# Redesigning a three-helix minibinder against a DUF3127 domain

The target was a DUF3127 domain-containing protein from an unclassified member of the Bacteroidota, and the binder was an 89-residue minibinder. Every structure here was modelled, and the effect of each sequence change was inferred from how confidently a prediction model placed the two chains together; nothing was measured.

Target sequence: MAYQVQGKLLEKYETQVVNERFRKRELVLQYDENPNFSQFIKFELKQDRCSLLDNFAIGDKIEVNFNLTGRKWINKEGKVVYFTTLDAWKITALSAPAVENIENSETVQSQEVVNSNLAPESGKGDDLPF

Starting binder sequence: SEKALEAFTQEIFDEAMEILLKDGAYITIQGREEAAAQFVMKAFPGGLMSLDEALEVVIKNISPKVFPRTKRRLERLLRLLRAAKRAAQ

Predicted starting complex, target first:
């Protein structure tokens, strides 16, 4: 089943060449369930999908489409361990910081704010620089 | 015998998991868990790699200067697996 989530690109790791047949790349998304409660979610890009991250920078607001992948392992003592990986297959930019102008609607969303995941506390009020 | 090879391959996989989770090729507990997760997701049926390939990858990433015993134990498992595959041919 395919899933998607929106957030801020927090970490962008380099592509790891695992061997001559396999490569992977990892990213961490900051997903805020609400202003006071952030989740930090790691995703894996495999093979040719590693390049999907090339056009994004830390701090970008993005949507990640992913699949759930998991394995079960039972050790010699009968204890069960589960492993889960979030396999990203598409990354898209959310509307530009200029959330703006998609239509020239002059909504003062203040282009918000994307400043940082902690932008609200940047000390200068979140309004206009003027 | 194909069943015997499959059972032995499972034993090698289980022992490699024990080494990765308990002996540690990394200083932190988080690093051990990440290495084990990557190994299991790569090597299990339906993964991207055979068990041989997954073992080679994890062994290559272990520093022989910092974790020589862990590296040697995994190398031994790889040799045993290869020998069993040759014997089953």

The starting design lay across a strand-rich face of the target. Helix 1 of the binder sat over the target's Trp73, with Phe13, Met17, Glu18 and Leu21 all in contact and Asp14 hydrogen-bonded to it. In helix 2, Ala37, Val40 and Met41 gathered around the target's Phe83, while the backbone of Gly46 hydrogen-bonded to Arg71. The loop that follows put Leu48 and Met49 against Phe22, and Val57 in helix 3 rested on Val18. Two salt bridges lay around these contacts: binder Glu15 with target Lys76, and binder Glu53 with target Arg21. One awkward feature was binder Lys42, which sat near target Lys24, a like charge.

Each mutant below was built on the incumbent, the best design up to that point, and judged against it.

## Gln38 to Glu with Phe44 to Gln

This double mutant, with both changes in helix 2, was disfavored by the calculation. In the incumbent, Gln38 only grazed the target's Lys24 and Phe44 only grazed Arg71. The mutant had no confidently placed interface, so its new contacts can't be read. An acid near Lys24 might have been expected to help, and the old contacts don't explain why the pair fared worse. The incumbent stayed.

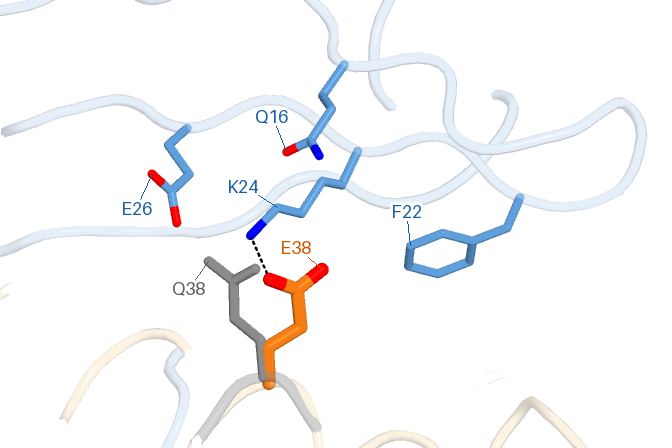
Close-up of Gln38 to Glu, with the old side chain in gray, the new one in orange and target residues Gln16, Phe22, Lys24 and Glu26 in blue. The close-ups each come from a single predicted structure, whose polar contacts are dashed; the text goes by what most predictions agree on, which may be fewer bonds.

## Val57 to Ala

Trimming Val57, in helix 3, was neutral by the calculation. Valine had packed against the target's Val18; alanine, with less nonpolar surface, made only slight contact there. The pose also shifted, and the salt bridge between binder Glu15 and target Lys76 disappeared. That these losses cost nothing overall suggests neither contact was critical. The incumbent was kept.

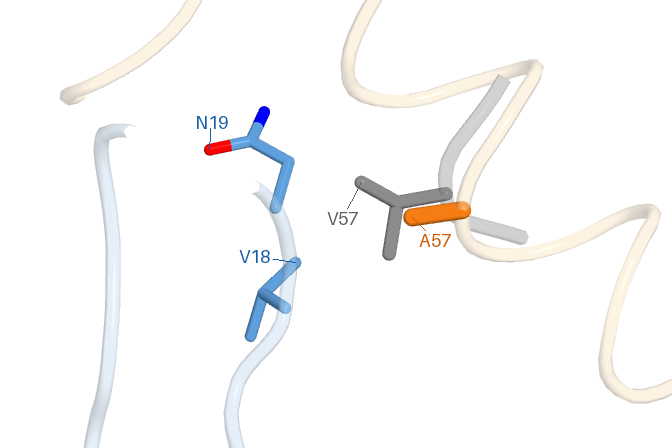
Close-up of Val57 to Ala, with target residues Val18 and Asn19.

## Asp14 to Trp with Gly47 to Glu

Together, these changes in helix 1 and in the loop after helix 2 were predicted to weaken binding. Asp14 had hydrogen-bonded to the target's Trp73, whereas Gly47 had touched Arg71 only lightly. No reliable pose emerged for the mutant. Replacing a small acid with a bulky aromatic probably disturbed the contact at Trp73, but the two changes were not separated. The incumbent carried on.

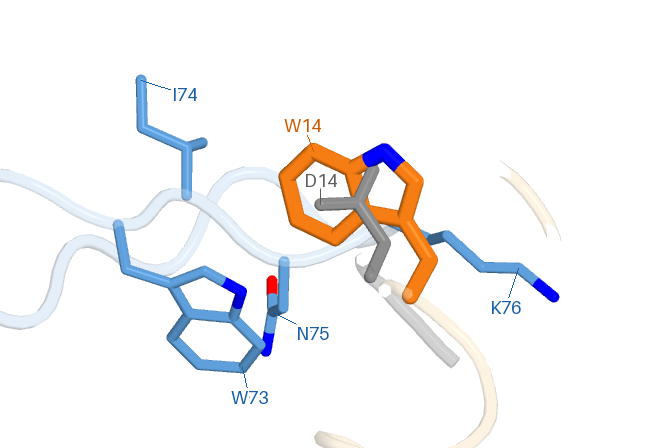
Close-up of Asp14 to Trp, with target residues Trp73, Ile74, Asn75 and Lys76.

## Ser63 to Leu

The calculation disfavored this change in the loop after helix 3. Ser63 had no steady contact with the target, and the model could not place the leucine mutant with confidence. Nothing in the interface accounts for the loss, so its cause remains open. The incumbent was unchanged.

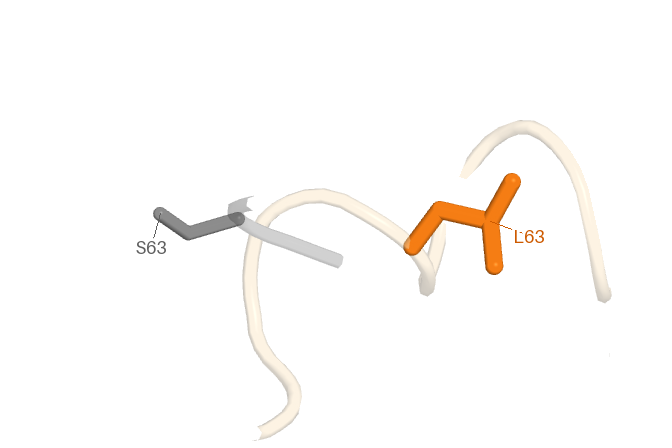
Close-up of Ser63 to Leu, the mutant laid onto the earlier design's pose; no target residue is close enough to be drawn.

## Met17 to Ser

Binding was predicted to weaken when Met17, in the middle of helix 1, became serine. The methionine had packed against both Trp73 and Phe83 of the target. Serine is short and polar, so it probably could not replace that nonpolar contact, and the predicted interface was no longer well defined. The incumbent held.

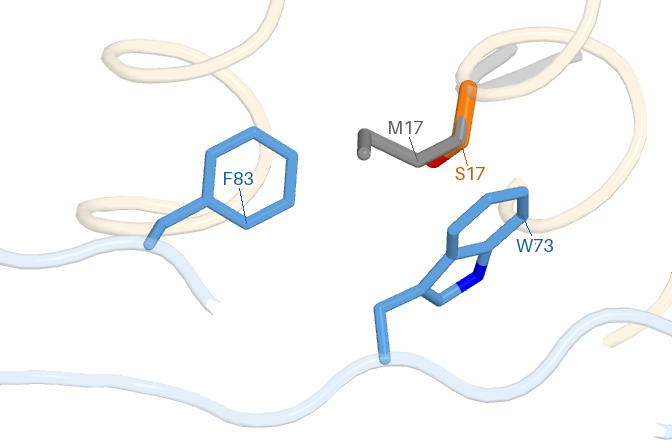
Close-up of Met17 to Ser, with target residues Trp73 and Phe83.

## Phe44 to His with Glu53 to Gln

This pairing, one change in helix 2 and one in helix 3, was also disfavored. Phe44 had been a marginal neighbor of the target's Arg71, but Glu53 had formed a salt bridge with Arg21. Glutamine carries no charge and cannot keep that salt bridge, which may have contributed; the histidine's share is unknown. The mutant's pose was too uncertain to interpret, and the incumbent remained.

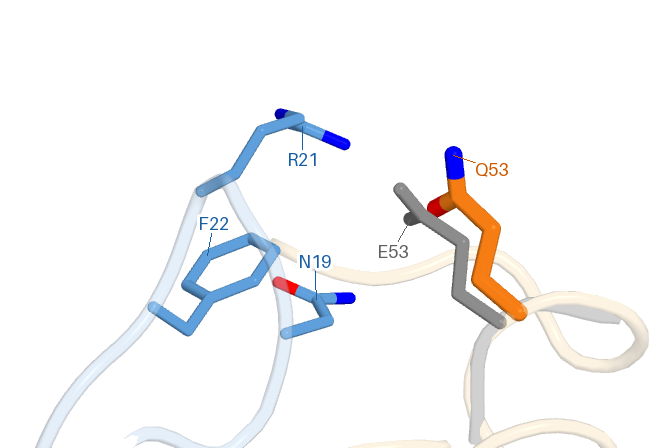
Close-up of Glu53 to Gln, the mutant laid onto the earlier design's pose, with target residues Asn19, Arg21 and Phe22.

## Gly46 to Leu

Here the calculation strongly favored the change, at the end of helix 2. Gly46 had offered only its backbone, hydrogen-bonded to the target's Arg71. Leu46 gave up that bond and packed its side chain against the same arginine. Elsewhere, binder Gln30 now packed on Gln16 and hydrogen-bonded to the backbone of Val17, although binder Arg32 came near target Lys42, a like charge. The added nonpolar contact with Arg71 may have helped, as may the new contacts of Gln30. This mutant became the incumbent.

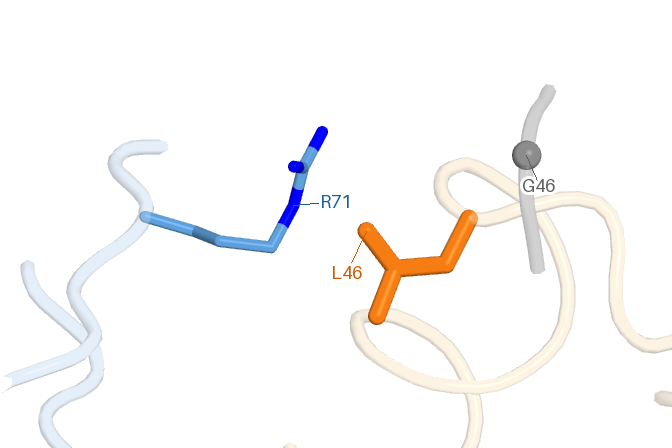
Close-up of Gly46 to Leu, the old binder laid onto the new pose, with target residue Arg71.

## Asp14 to Glu with Leu48 to Asn

On the Leu46 background, this pair was predicted to weaken binding. Glu14 kept the negative charge in helix 1 but lost the hydrogen bond to Trp73, merely brushing it. In the loop, Leu48 had packed on the target's Phe22 while its backbone hydrogen-bonded to Asn19; Asn48 did neither and only skimmed Arg21. Binder Leu21 also lost Val81 and Phe83, and binder Phe39 lost Phe22. Polar asparagine is a poor substitute for leucine beside Phe22, a likely part of the problem, though the changes came together. The incumbent stood.

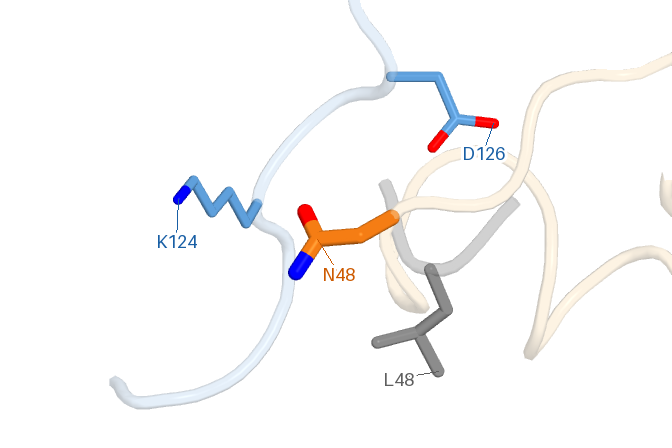
Close-up of Leu48 to Asn, the old binder laid onto the new pose, with target residues Lys124 and Asp126.

## Arg32 to His

Replacing Arg32, in strand 2 of the binder, was strongly disfavored. The arginine had packed on the target's Tyr13 and Gln16 and formed a salt bridge with Glu26, despite its proximity to Lys42. Histidine is shorter and largely uncharged at neutral pH, so it was probably a weak partner for Glu26. No dependable interface was predicted, and the incumbent was retained.

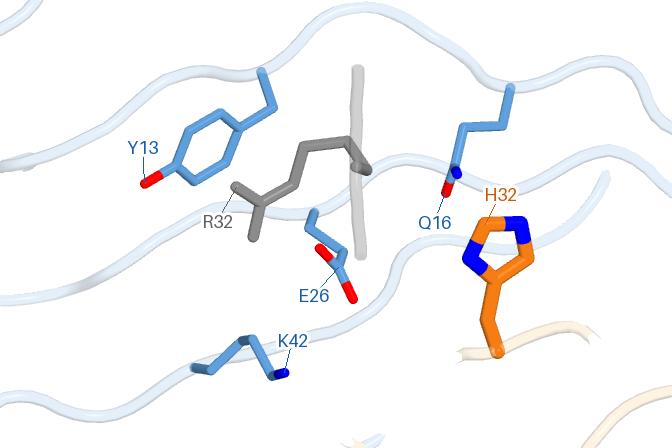
Close-up of Arg32 to His, the mutant laid onto the earlier design's pose, with target residues Tyr13, Gln16, Glu26 and Lys42.

## Met41 to Arg

A large loss in predicted binding followed this change in helix 2. Met41 had packed on Arg71, Trp73 and Phe83 of the target. Arginine brought a positive charge into a nonpolar contact area that already included Arg71, and repulsion there is a plausible reason for the loss. The model gave no trustworthy placement. The incumbent survived.

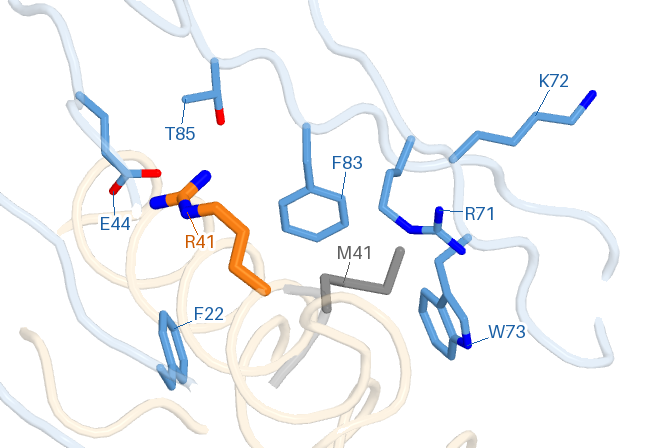
Close-up of Met41 to Arg, the mutant laid onto the earlier design's pose, with target residues Phe22, Glu44, Arg71, Lys72, Trp73, Phe83 and Thr85.

## Phe39 to Ile with Pro45 to Gln

These two helix 2 changes were, in combination, strongly disfavored by the calculation. Phe39 had packed on the target's Val18 and Phe22, while Pro45 had made only passing contact with Arg71. Isoleucine is nonpolar but smaller than phenylalanine and not aromatic, so it may have filled the space less well. The pose was unresolved, and neither change can be blamed alone. The incumbent continued.

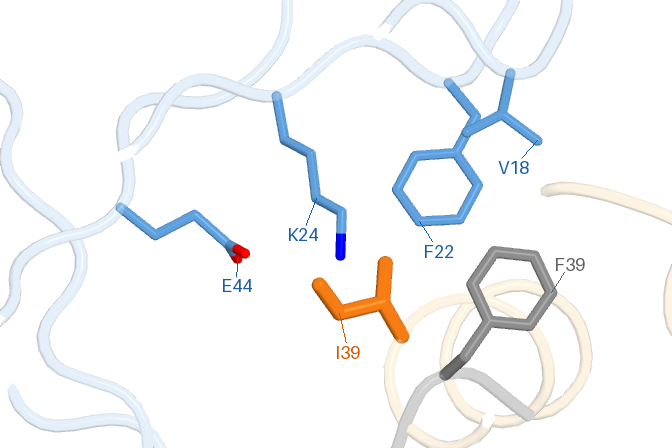
Close-up of Phe39 to Ile, the mutant laid onto the earlier design's pose, with target residues Val18, Phe22, Lys24 and Glu44.

## Leu21 to Phe

Enlarging Leu21, in helix 1, was predicted to weaken binding greatly. Leucine had packed on Trp73, Val81 and Phe83 of the target. Phenylalanine is also nonpolar, so loss of greasy character is not the issue; its greater bulk may not have fitted. The mutant's interface was left undefined, and the incumbent kept its place.

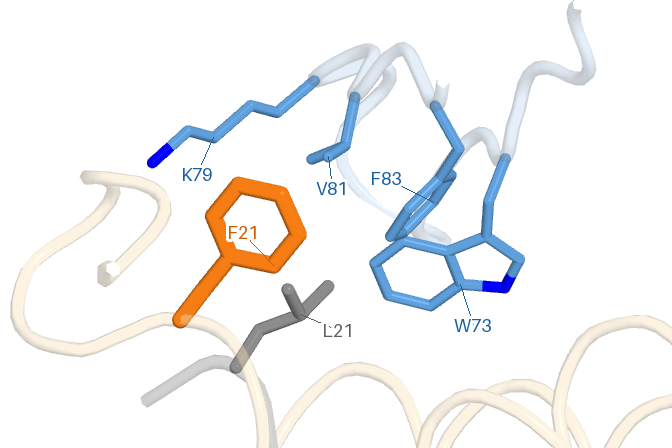
Close-up of Leu21 to Phe, the mutant laid onto the earlier design's pose, with target residues Trp73, Lys79, Val81 and Phe83.

## Ile29 to Tyr

The calculation saw essentially no difference when Ile29, in the binder's strand 1, became tyrosine. The backbone hydrogen bond to the target's Gln16 persisted, and the new ring packed on Val18. Binder Met49, however, lost its contact with Asn19. The gain and the loss may have roughly offset each other. The incumbent was not replaced.

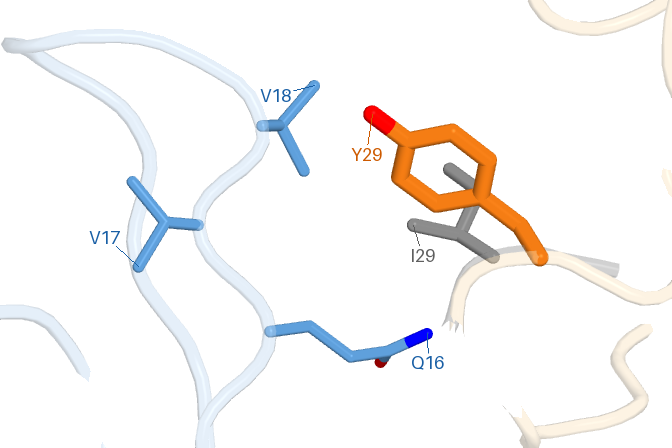
Close-up of Ile29 to Tyr, with target residues Gln16, Val17 and Val18.

## Leu48 to Tyr

Predicted binding was about level after this loop change. Tyr48 still packed on the target's Phe22 and added Lys46, but the backbone hydrogen bond to Asn19 was gone. Binder Ile29 gained Val18, while Leu21 lost Val81 and Phe83, and Phe39 lost Phe22. Keeping a large, partly nonpolar side chain against Phe22 may be why the change was tolerated. The incumbent stayed in place.

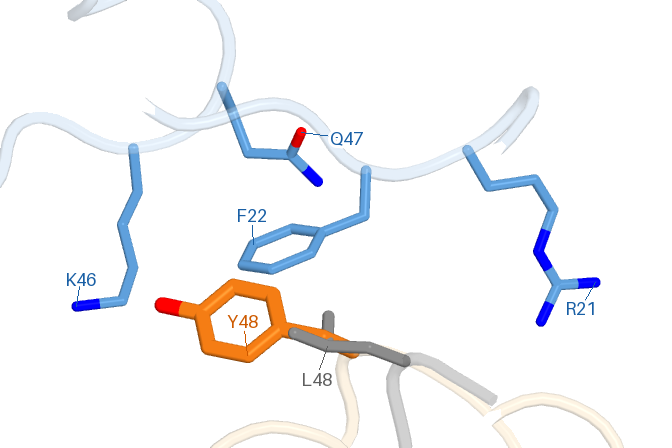
Close-up of Leu48 to Tyr, with target residues Arg21, Phe22, Lys46 and Gln47.

## Gln30 to Asn with Pro45 to Gly

The calculation favored this pair, in the loop between the binder's strands and near the end of helix 2. Asn30 still packed on the target's Gln16, but its side chain now hydrogen-bonded to the backbone of Thr15 instead of Val17. Gly45 gained a backbone hydrogen bond to Arg71, where proline had barely made contact. Ile29 now packed on Gln16 and Val18, and Lys42 on Thr85. Leu21 and Phe39 lost the same contacts as in the Tyr48 mutant, so those losses were evidently not decisive. The new hydrogen bonds may have helped, but the two changes cannot be ranked. Both were carried forward in the new incumbent.

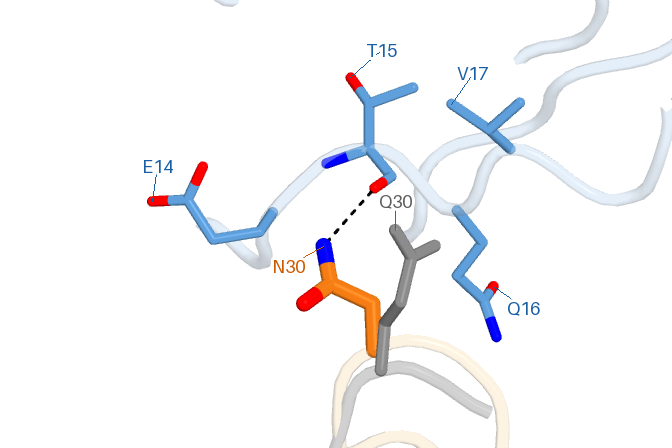
Close-up of Gln30 to Asn, with target residues Glu14, Thr15, Gln16 and Val17.

## Leu46 to Gly

Returning position 46 to glycine was predicted to strengthen binding. Leu46 had packed on the target's Arg71; Gly46 scarcely reached it. Contact loss alone would argue against this result, so the preference at 46 apparently depends on its surroundings. Leucine had been favored next to Pro45, and glycine was favored next to Gly45. The mutant became the incumbent.

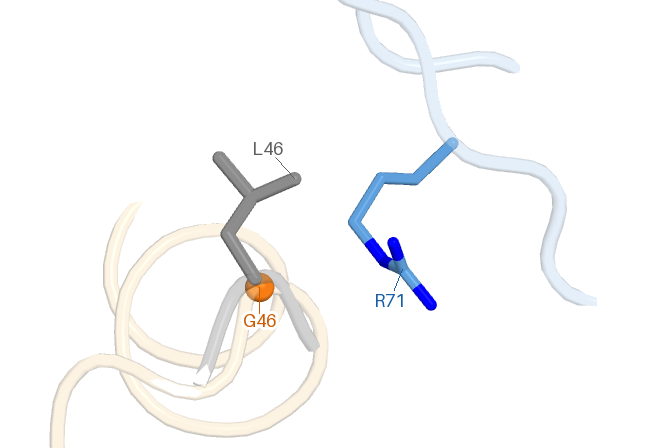
Close-up of Leu46 to Gly, with target residue Arg71.

## Ala43 to Leu with Pro64 to Ser

This double mutant, changed in helix 2 and in the loop after helix 3, was strongly disfavored. Neither Ala43 nor Pro64 had a steady contact with the target, and no confident pose was available to show what went wrong. The interface therefore offers no explanation. The incumbent remained.

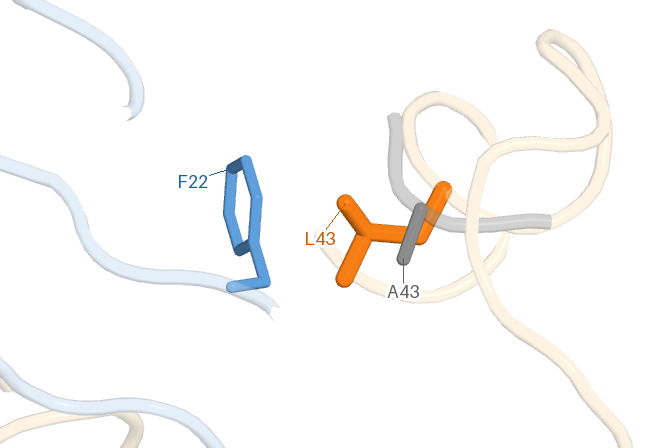
Close-up of Ala43 to Leu, the mutant laid onto the earlier design's pose, with target residue Phe22.

## Ala43 to Leu

Alone, the leucine was neutral in the calculation. Leu43 packed on the target's Phe22, a sensible nonpolar pairing, and binder Lys42 also gained contact with Glu44, yet predicted binding did not improve. The heavy loss in the double mutant therefore points to Ser64, or to its combination with Leu43. The incumbent was kept.

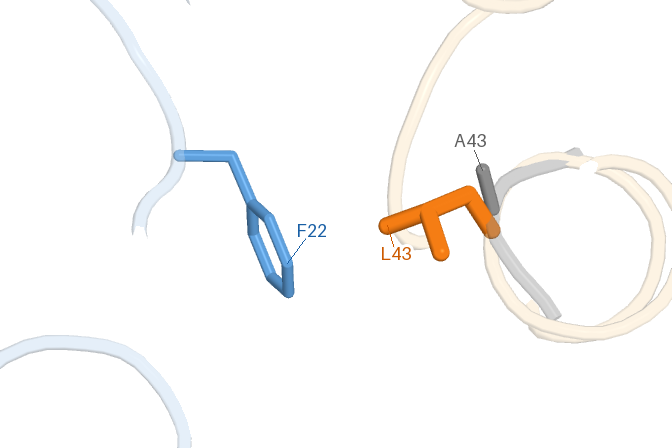
Close-up of Ala43 to Leu, with target residue Phe22.

## The best design

The overall best was the Leu46 to Gly mutant. Because position 46 had returned to its original residue, this design differed from the start only by Gln30 to Asn and Pro45 to Gly. It was strongly favored over the starting design, with a confidently predicted interface.

Final binder sequence: SEKALEAFTQEIFDEAMEILLKDGAYITINGREEAAAQFVMKAFGGGLMSLDEALEVVIKNISPKVFPRTKRRLERLLRLLRAAKRAAQ

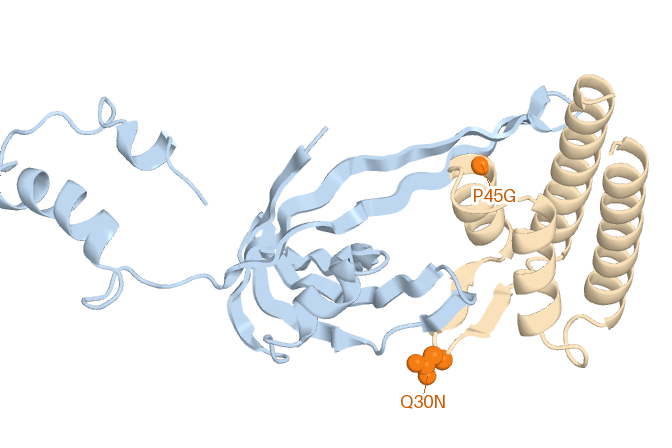
The whole final complex, with the target in pale blue, the binder in pale orange and the side chains that differ from the start as orange spheres.

## What this target wants from a binder

The predictions favor a nonpolar core over the target's Trp73 and Phe83, supplied by Phe13, Met17, Leu21, Ala37 and Met41. Serine at 17, arginine at 41 and phenylalanine at 21 were each disfavored alone, so this region appears to want nonpolar side chains of the right size, without added positive charge near Arg71. Asp14 is best left alone: its two replacements fared worse, though each came with a second change.

Around the target's Phe22 and Val18, the predictions favor nonpolar or aromatic contacts from Phe39, Leu48, Met49 and Val57. There is some latitude: tyrosine at 48 and alanine at 57 were neutral. Asparagine at 48 and isoleucine at 39 appeared only in disfavored pairs, so they are suspects rather than proven faults.

Charges should match the target's own. Arg32, opposite Glu26, had the clearest support, since histidine there was strongly disfavored. In the final model, Glu34 paired with Lys24, Lys42 with Glu44, and Glu53 with Arg21; losing the last may matter, but it was tested only within a pair.

Near Arg71, the predictions favored glycines at 45 and 46 together, with the backbone of Gly45 making the hydrogen bond. Leucine at 46 helped only while proline was at 45. Asn30, bonding to the backbone of Thr15, arrived with Gly45, so its own value is unsettled.

Finally, residues away from the interface deserve caution. Leucine at 63 was disfavored without touching the target, and serine at 64 is under suspicion for the same kind of unexplained loss.